# Stepwise mutation of a minibinder against a helix-turn-helix protein

The target is a helix-turn-helix DNA binding domain protein from unclassified Caudoviricetes.

Target sequence: MKSTGETISQTVENLLAIRVSEDRESLAGSTVRKVYTKKLSELADHLGVSDAYLPRKIKAGSWDAKEIDQLADFFEMWPGDFVPGPGDEKME

Starting binder sequence: SISEYVLVAAILMAGSEENRRNFAEILEEYGLAVSPREAVEIFIRKGWLSEEEQREARELLAAA

Backbone model:
């Protein structure tokens, strides 16, 4: 069972992975790890945190309402898409 | 964590637009927060990975 913060963090990682797949030219010349790290840095810049701090936020699941709004803006989604609710479909 | 996810993402999406679409379909059906382990298990169950890809994914998840 995931906490709300862990759920948001997993969603962020999944959306970043899709962004990595869309940058196919980078995959041809770089490892997926390098491209993913670059995409993490772009998100860190958007949130106004250091590249080192963002992975710690993701691991801890420490997201406040302002940061959830920033995530929604970055990924062009609604803040409600990041928070589990009665309308979310189950995994399984 | 992040290193586990990066390695699994490499397996799921490397060189295949079909695998990217399949992953997006998993997110739509199973929720945006599906774990990398669950995504790999679904890919394996569906037969979307070659044997080499399955071996690499299982090794990476076990090492994480």
């Amino acid at each position: 069972m995931k906490s709300t913060g862990e759920t948001i963090s997993q969603t962020v990682e999944n959306l970043l992975a899709i962004r990595v797949s869309e940058d196919r030219e980078s995959l041809a010349g770089s490892t997926v790890r390098k491209v993913y790290t670059k995409k993490l840095s772009e998100l860190a810049d958007h949130l106004g945190v250091s590249d080192a701090y963002l992975p710690r936020k993701i691991k801890a699941g420490s997201w406040d309402a302002k940061e959830i709004d920033q995530l929604a803006d970055f990924f062009e989604m609604w803040p409600g898409d990041f928070v589990p609710g009665p309308g979310d479909e189950k995994m399984e | 964590s992040i290193s586990e996810y990066v390695l699994v993402a490499a397996i799921l999406m490397a060189g295949s637009e079909e695998n990217r679409r399949n992953f997006a379909e998993i997110l739509e059906e199973y929720g945006l927060a599906v774990s990398p382990r669950e995504a790999v298990e679904i890919f394996i169950r569906k037969g979307w990975l070659s044997e080499e890809e399955q071996r690499e994914a299982r090794e990476l998840l076990a090492a994480a």

All structures are predictions, and every binding outcome is inferred from them rather than measured.

## Step 1. I2L

The takeaway for I2L is that predicted binding holds steady. In the binder's N-terminal loop, Ile2 rests against target Leu40 and Pro55, whereas leucine turns to target Tyr36. Binder Met13 also loses touch with target Ala17. One hydrophobic contact appears to substitute for another, and the starting design remains the incumbent.

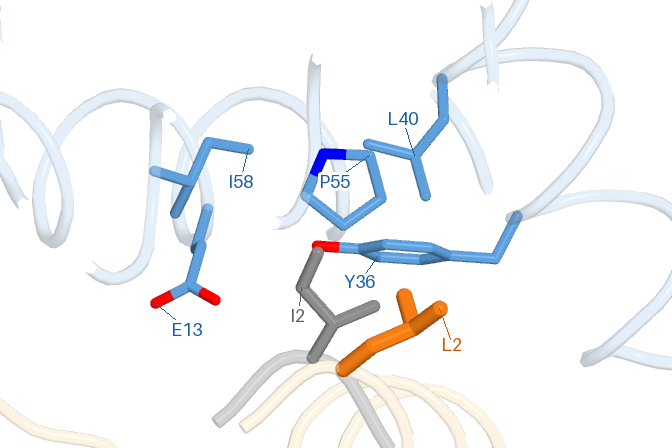
I2L near target Tyr36, Leu40 and Pro55, with the old side chain in gray, the new one in orange and target residues in blue. Only one of the repeated predictions is pictured each time, with dashes for its possible hydrogen bonds; some don't hold up in repeat predictions, and the text doesn't count them.

## Step 2. V34H

Predicted binding to the target is impaired under V34H. Binder Val34, a loop residue, hydrogen-bonds through its backbone to target Asn14. The histidine variant cannot be placed reliably, so its contacts are unknown. A larger, polar ring may disturb the loop geometry behind that bond. The mutation is dropped.

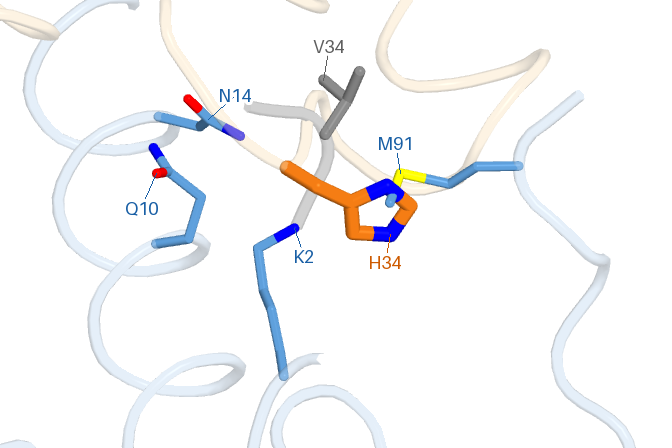
V34H, with the variant laid onto the earlier design's pose, near target Lys2, Gln10 and Asn14.

## Step 3. I11E

With I11E, the binder is predicted to rank above the incumbent. Ile11, in binder helix 1, has no consistent partner, while glutamate lies against target Val32. Binder Arg20 leaves the like-charged target Arg24 and forms a salt bridge with target Glu25. Binder Ala10 gains target Ser21, and Ile2 loses target Leu40. The benefit may come from a repositioning that pairs charges more favorably. I11E is carried forward.

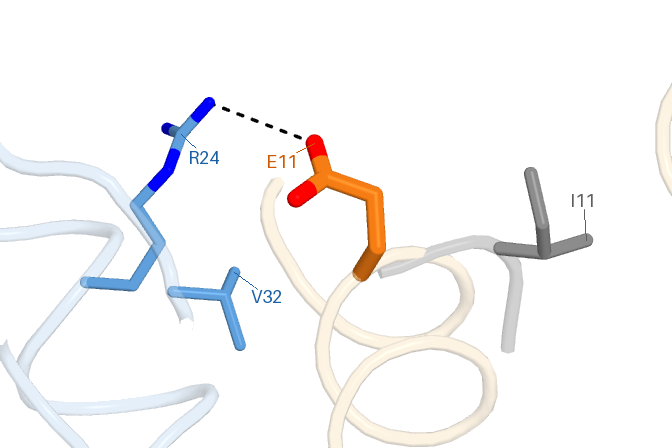
I11E, with the old binder laid onto the new pose, near target Arg24 and Val32.

## Step 4. A24R

In the prediction, A24R looks like a better binder than the incumbent. Ala24, in binder helix 2, makes no lasting contact. Arginine reaches across target Ile18 and forms a salt bridge with target Glu22, while binder Arg20 gains a hydrogen bond to target Ser21. A long hydrocarbon stem ending in a positive charge plausibly suits this pairing of hydrophobic and acidic neighbors. A24R is retained.

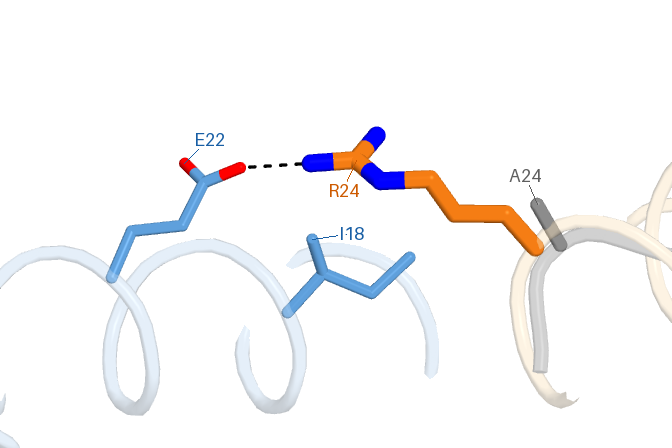
A24R beside target Ile18 and Glu22.

## Step 5. L7F

For L7F, the computed verdict is an impaired binder. Leucine and phenylalanine at this helix 1 position both lie against target Val32, Arg33 and Tyr36, so the contacts do not explain the decline. The rigid ring may simply fit that surface less well. Leu7 stays.

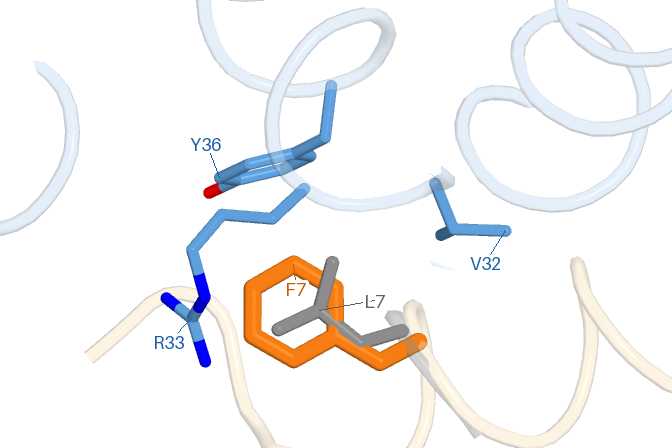
L7F beside target Val32, Arg33 and Tyr36.

## Step 6. A10V

A10V is predicted to be unfavorable for binding. In the incumbent, Ala10 of helix 1 sits against target Ala17, Val20 and Ser21. Valine keeps these and adds target Val32, but binder Val6 loses target Ala17, and Leu7 loses target Val32 and Tyr36. The branched side chain probably props the helix away from the surface. Ala10 is kept.

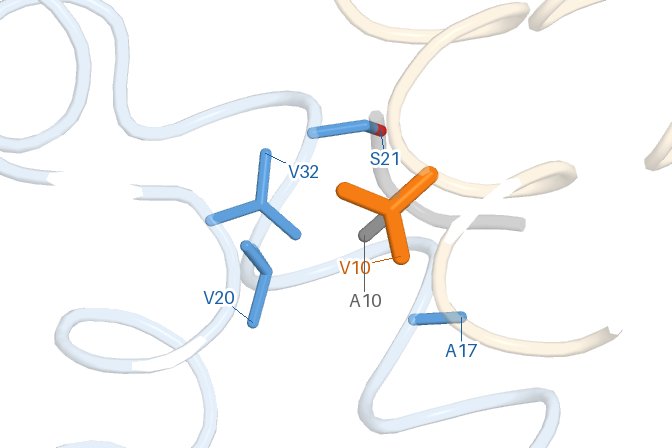
A10V among target Ala17, Val20, Ser21 and Val32.

## Step 7. A33G

The takeaway for A33G is that predicted binding improves. Binder Ala33, in the loop after helix 2, touches target Thr7 and Gln10 and hydrogen-bonds through its backbone to target Lys2. Glycine gives up the packing, keeps the bond and adds another to target Thr11. Binder Gly15 also gains a backbone bond to target Glu25, although some packing elsewhere is lost. Removing the methyl group may let the loop settle closer. A33G joins the incumbent.

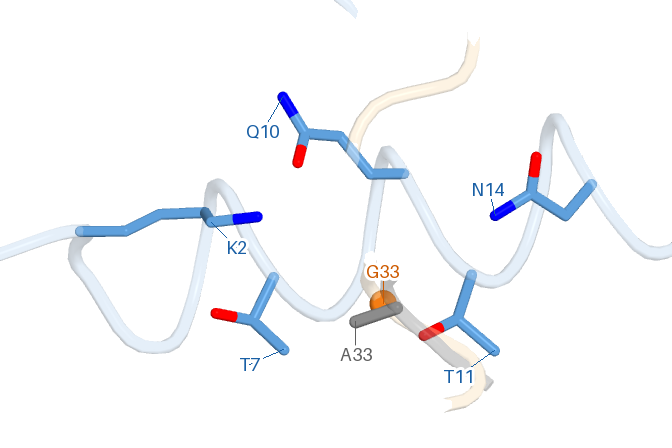
A33G near target Lys2, Thr7, Gln10, Thr11 and Asn14.

## Step 8. E4A

Under E4A, modelled binding is impaired. Glu4, early in binder helix 1, forms a salt bridge with target Arg33, whereas alanine finds no regular partner. Farther away, binder Gly15 loses its bond to target Glu25, and Arg20 loses its packing against target Ile18 and Glu22. With changes this dispersed, the decline cannot be assigned to the salt bridge itself. Glu4 stays.

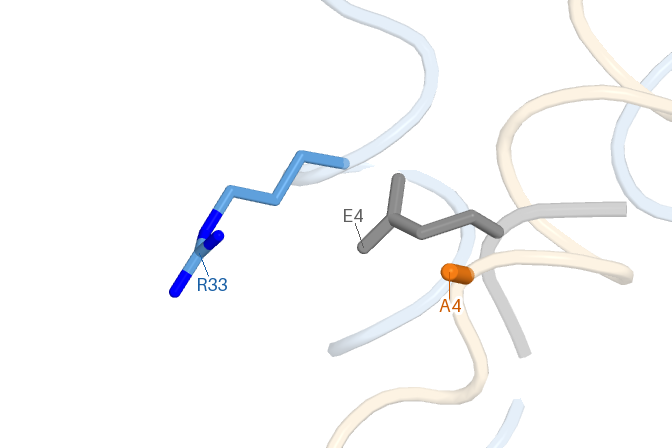
E4A beside target Arg33.

## Step 9. M13F

With M13F, the binder is expected to rank below the incumbent. Met13, in helix 1, spans target Ala17, Ile18 and Ser21, but phenylalanine reaches only Ala17. Backbone bonds from binder Gly15 to target Glu25 and from binder Ser35 to target Gln10 also disappear, despite some new contacts elsewhere. Flexible methionine seems to follow this surface better than a rigid ring. The mutation is discarded.

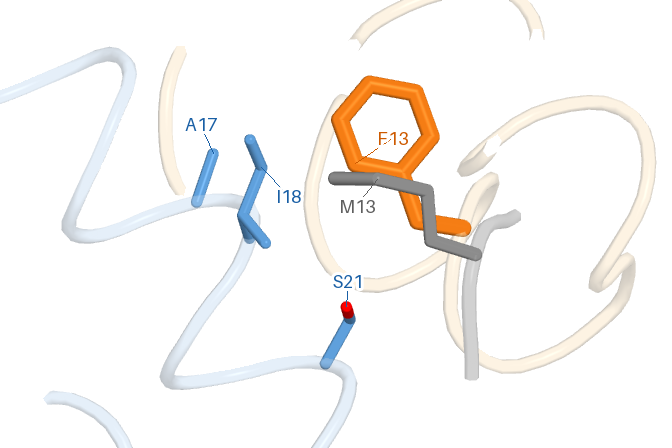
M13F beside target Ala17, Ile18 and Ser21.

## Step 10. M13K

As modelled, M13K looks like a far worse binder than the incumbent. The variant has no dependable placement to compare with methionine's fit against target Ala17, Ile18 and Ser21. Lysine is similarly long and flexible, but burying its charge on this largely nonpolar patch would probably be costly. Met13 is kept.

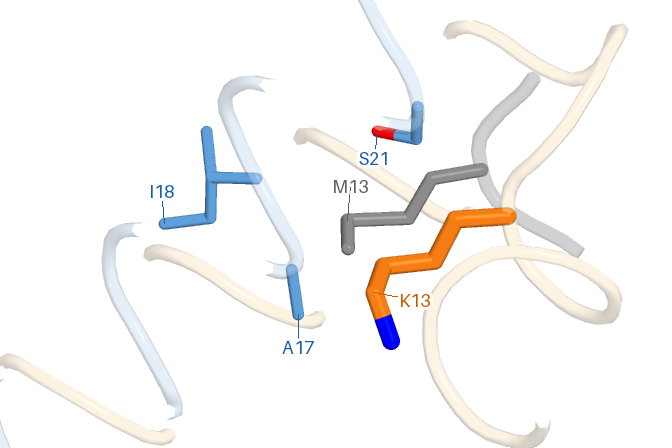
M13K near target Ala17, Ile18 and Ser21.

## Step 11. A10G

The predicted verdict on A10G is an impaired binder. Binder Ala10 now rests on target Ala17 and Val20, whereas glycine only grazes Ala17, Ser21 and Val32. Binder Ser3 and Tyr5 gain contacts, but the backbone bonds of Gly15 and Ser35 are lost. Glycine offers less packing and tends to destabilize helices. Together with A10V, this suggests a site sized for a methyl group. Ala10 stays.

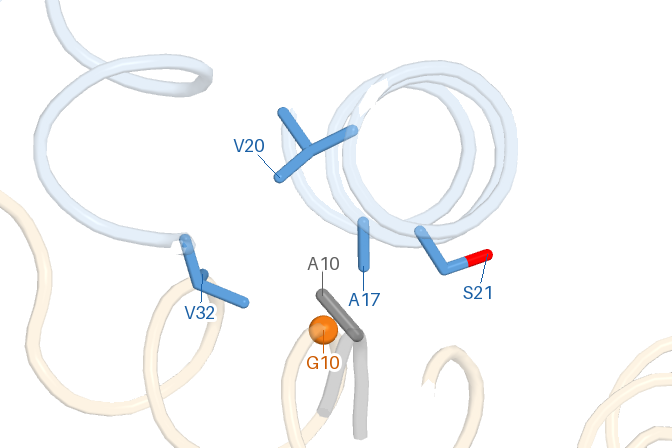
A10G among target Ala17, Val20, Ser21 and Val32.

## Step 12. F23M/L32F/S35T

F23M/L32F/S35T is predicted to be strongly unfavorable. In binder helix 2, Met23 keeps phenylalanine's contact with target Ile18 and adds Asn14. In the loop, Leu32 touches target Thr11 and makes a backbone bond to Asn14, whereas Phe32 merely brushes target Thr7 and Asp81. Thr35 touches target Gln10 without serine's backbone bond, and binder Gly33 loses its bond to Thr11. The loop appears to have come loose, but no single mutation can be blamed. None is retained.

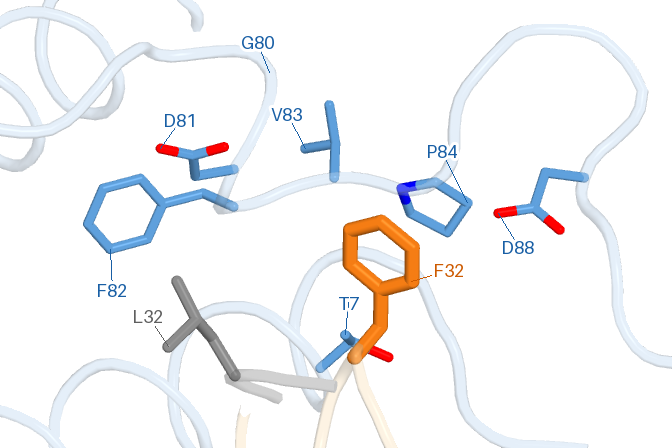
L32F, with the old binder laid onto the new pose, near target Thr7, Asp81 and Phe82.

## Step 13. N22R

The takeaway for N22R is that computed binding improves. Neither asparagine nor arginine at this helix 2 position consistently touches the target. Binder Ile2 regains target Leu40 and Phe23 regains target Asn14, while Met13 loses target Ser21 and Arg20 loses target Ile18. These exchanges do not readily explain the gain, although arginine's greater helix propensity might contribute. N22R is carried forward.

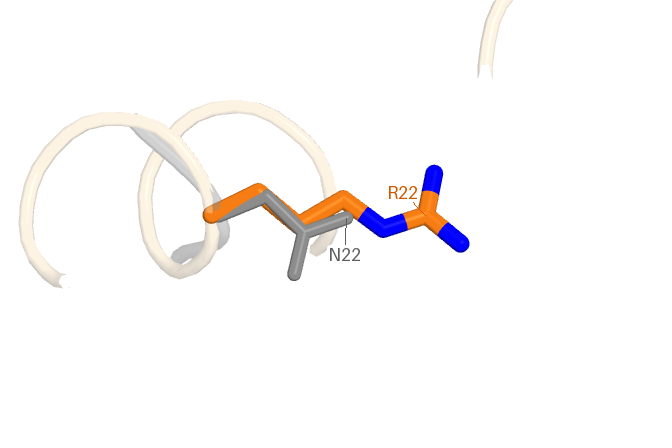
N22R, with no target residue close enough to be drawn.

## Step 14. F23K/L27E/V34R

Predicted binding is severely impaired under F23K/L27E/V34R. In the incumbent, Phe23 of helix 2 covers target Asn14 and Ile18, Leu27 adjoins Asn14, and the Val34 backbone bonds to it. The variant yields no trustworthy arrangement of the complex. Replacing this hydrophobic cluster with charges probably disrupts the packing around Asn14, though the individual effects cannot be separated. The incumbent is unchanged.

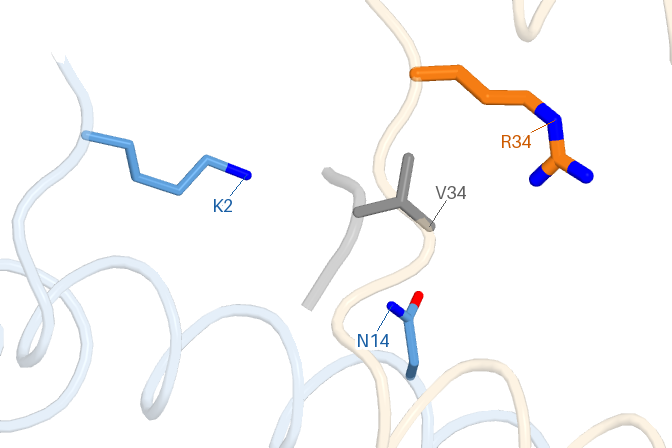
V34R, with the variant laid onto the earlier design's pose, near target Lys2 and Asn14.

## Step 15. I2V/M13L/G15N

With I2V/M13L/G15N, the binder is predicted to rank far below the incumbent. Binder Ile2 contacts target Tyr36, Leu40 and Pro55, whereas the shorter valine only skims target Glu13. In helix 1, Leu13 keeps target Ala17 and Ile18 and adds Ser21, but Asn15 lacks glycine's backbone bond to target Glu25. The losses at positions 2 and 15 are plausible causes, although neither is isolated. The set is dropped.

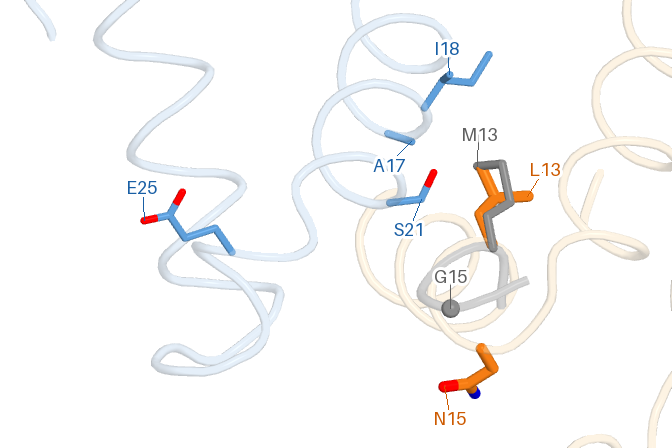
M13L and G15N near target Ala17, Ile18, Ser21 and Glu25.

## Step 16. A14S

In the model, A14S looks like neither a better nor a worse binder than the incumbent. Ala14, in helix 1, leans on target Arg24, while serine makes only glancing contact with target Ser21, Arg24, Glu25 and Val32. Binder Glu11 gains a salt bridge with Arg24, which may offset the looser packing. Ala14 is kept.

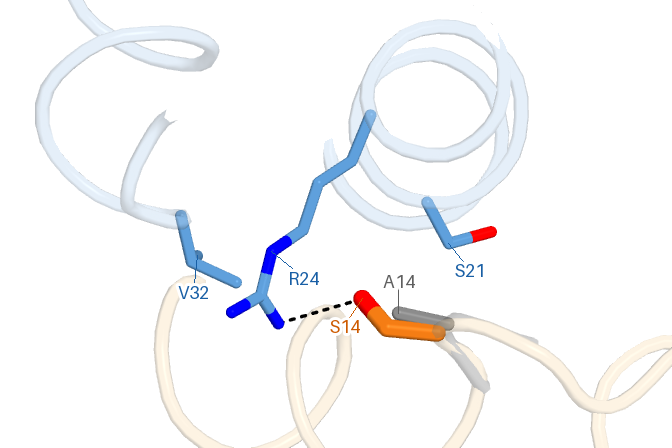
A14S near target Ser21, Arg24 and Val32.

## Step 17. A9I/R20Y/L32F

For A9I/R20Y/L32F, the predicted verdict is an improved binder. In helix 1, Ile9 loses alanine's faint contact with target Ala17. In helix 2, Tyr20 gives up arginine's bonds to target Ser21 and Glu25, but lies against target Ile18 and Glu22 and hydrogen-bonds to the latter. Phe32 keeps the loop's contact with target Thr11 and backbone bond to Asn14, and extends to target Leu15 and Met77. Binder Ala14 also gains a backbone bond to target Arg24.

Broader aromatic packing may explain the gain, but the credit belongs to the set, and L32F also appears in the unfavorable step 12. All three mutations are retained.

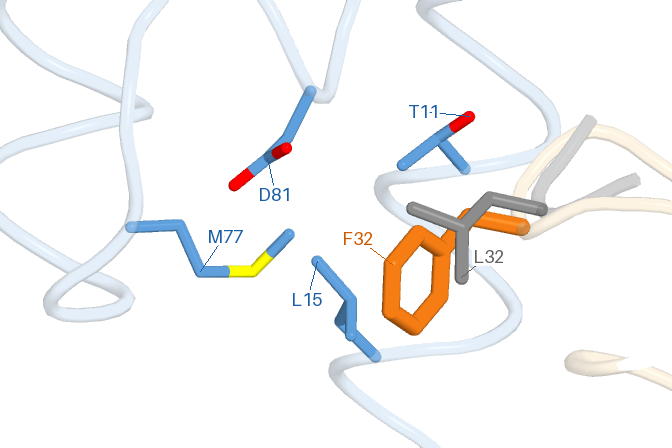
L32F among target Thr11, Leu15, Met77 and Asp81.

## Step 18. P36K

P36K is expected to be strongly unfavorable for binding. Pro36, at the start of binder helix 3, sits against target Gln10 and Glu13. Lysine forms a salt bridge with Glu13 but loses Gln10, and binder Ala14 loses its bond to target Arg24. Proline's rigidity may hold the adjoining loop in shape, a role that a new charge pair would not replace. Pro36 stays.

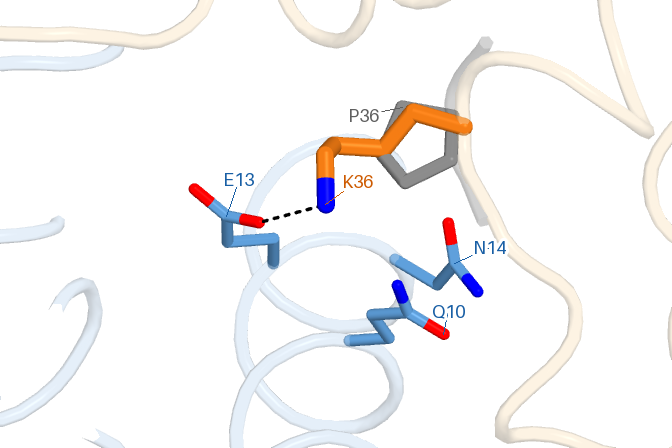
P36K near target Gln10, Glu13 and Asn14.

## Step 19. E4P

The takeaway for E4P is that predicted binding holds steady. Proline removes the salt bridge between binder Glu4 and target Arg33 and makes no stable contact of its own, while binder Ala10 loses target Ala17. The bridge therefore seems dispensable here. Proline is often tolerated in the first turn of a helix, but the contacts do not explain why it fares better than alanine did in an earlier background. The incumbent is unchanged.

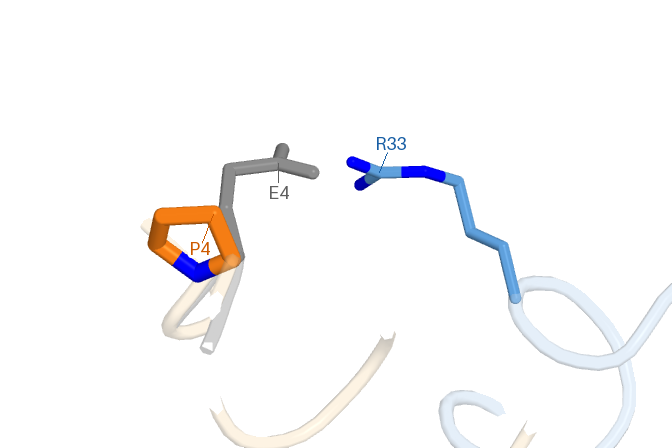
E4P beside target Arg33.

## The best design and what the target favors

The best design is the incumbent from step 17, carrying A9I/I11E/R20Y/N22R/A24R/L32F/A33G. It is predicted to bind far better than the starting design, and its interface is modelled with confidence.

Final binder sequence: SISEYVLVIAELMAGSEENYRRFREILEEYGFGVSPREAVEIFIRKGWLSEEEQREARELLAAA

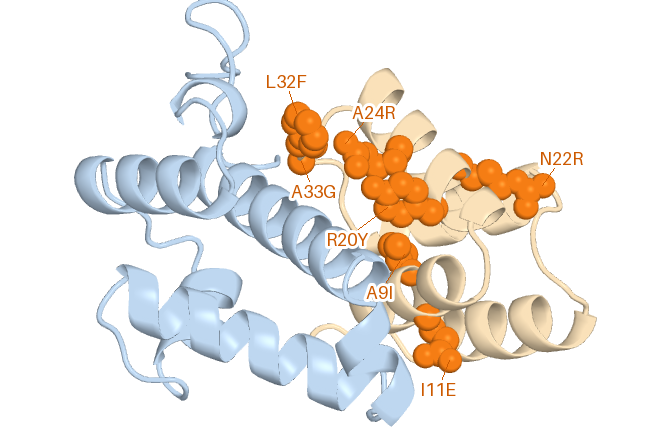
The final complex, with the target in pale blue, the binder in pale orange and side chains that differ from the start as orange spheres.

Along binder helix 1, the predictions favor closely fitted nonpolar side chains: leucine at position 7 against target Arg33 and Tyr36, alanine at 10 against target Ala17, and methionine at 13 across target Ala17, Ile18 and Ser21. Glutamate is preferred to isoleucine at 11, beside target Val32, and either isoleucine or leucine serves at 2.

In helix 2, they favor arginine at 24, covering target Ile18 and pairing with Glu22, and arginine at 22, for unclear reasons. Hydrophobic Phe23 and Leu27 adjoin target Asn14, and Tyr20 adds packing and a hydrogen bond at target Glu22. The loop at binder positions 32 to 34 supplies backbone bonds to target Lys2, Thr11 and Asn14, and does best with Gly33, Val34 and the following Pro36. Phe32 reaches target Leu15 and Met77 but, like Ile9 and Tyr20, is supported only in combination.

The predictions disfavor aromatic rings at binder positions 7 and 13, a larger or smaller residue at 10, alanine at 4, histidine at 34, and charges at 13 or across the cluster formed by 23, 27 and 34. They also disfavor trading Pro36 for a salt bridge, suggesting that this target rewards close fit and a well-placed backbone more consistently than added charge pairs.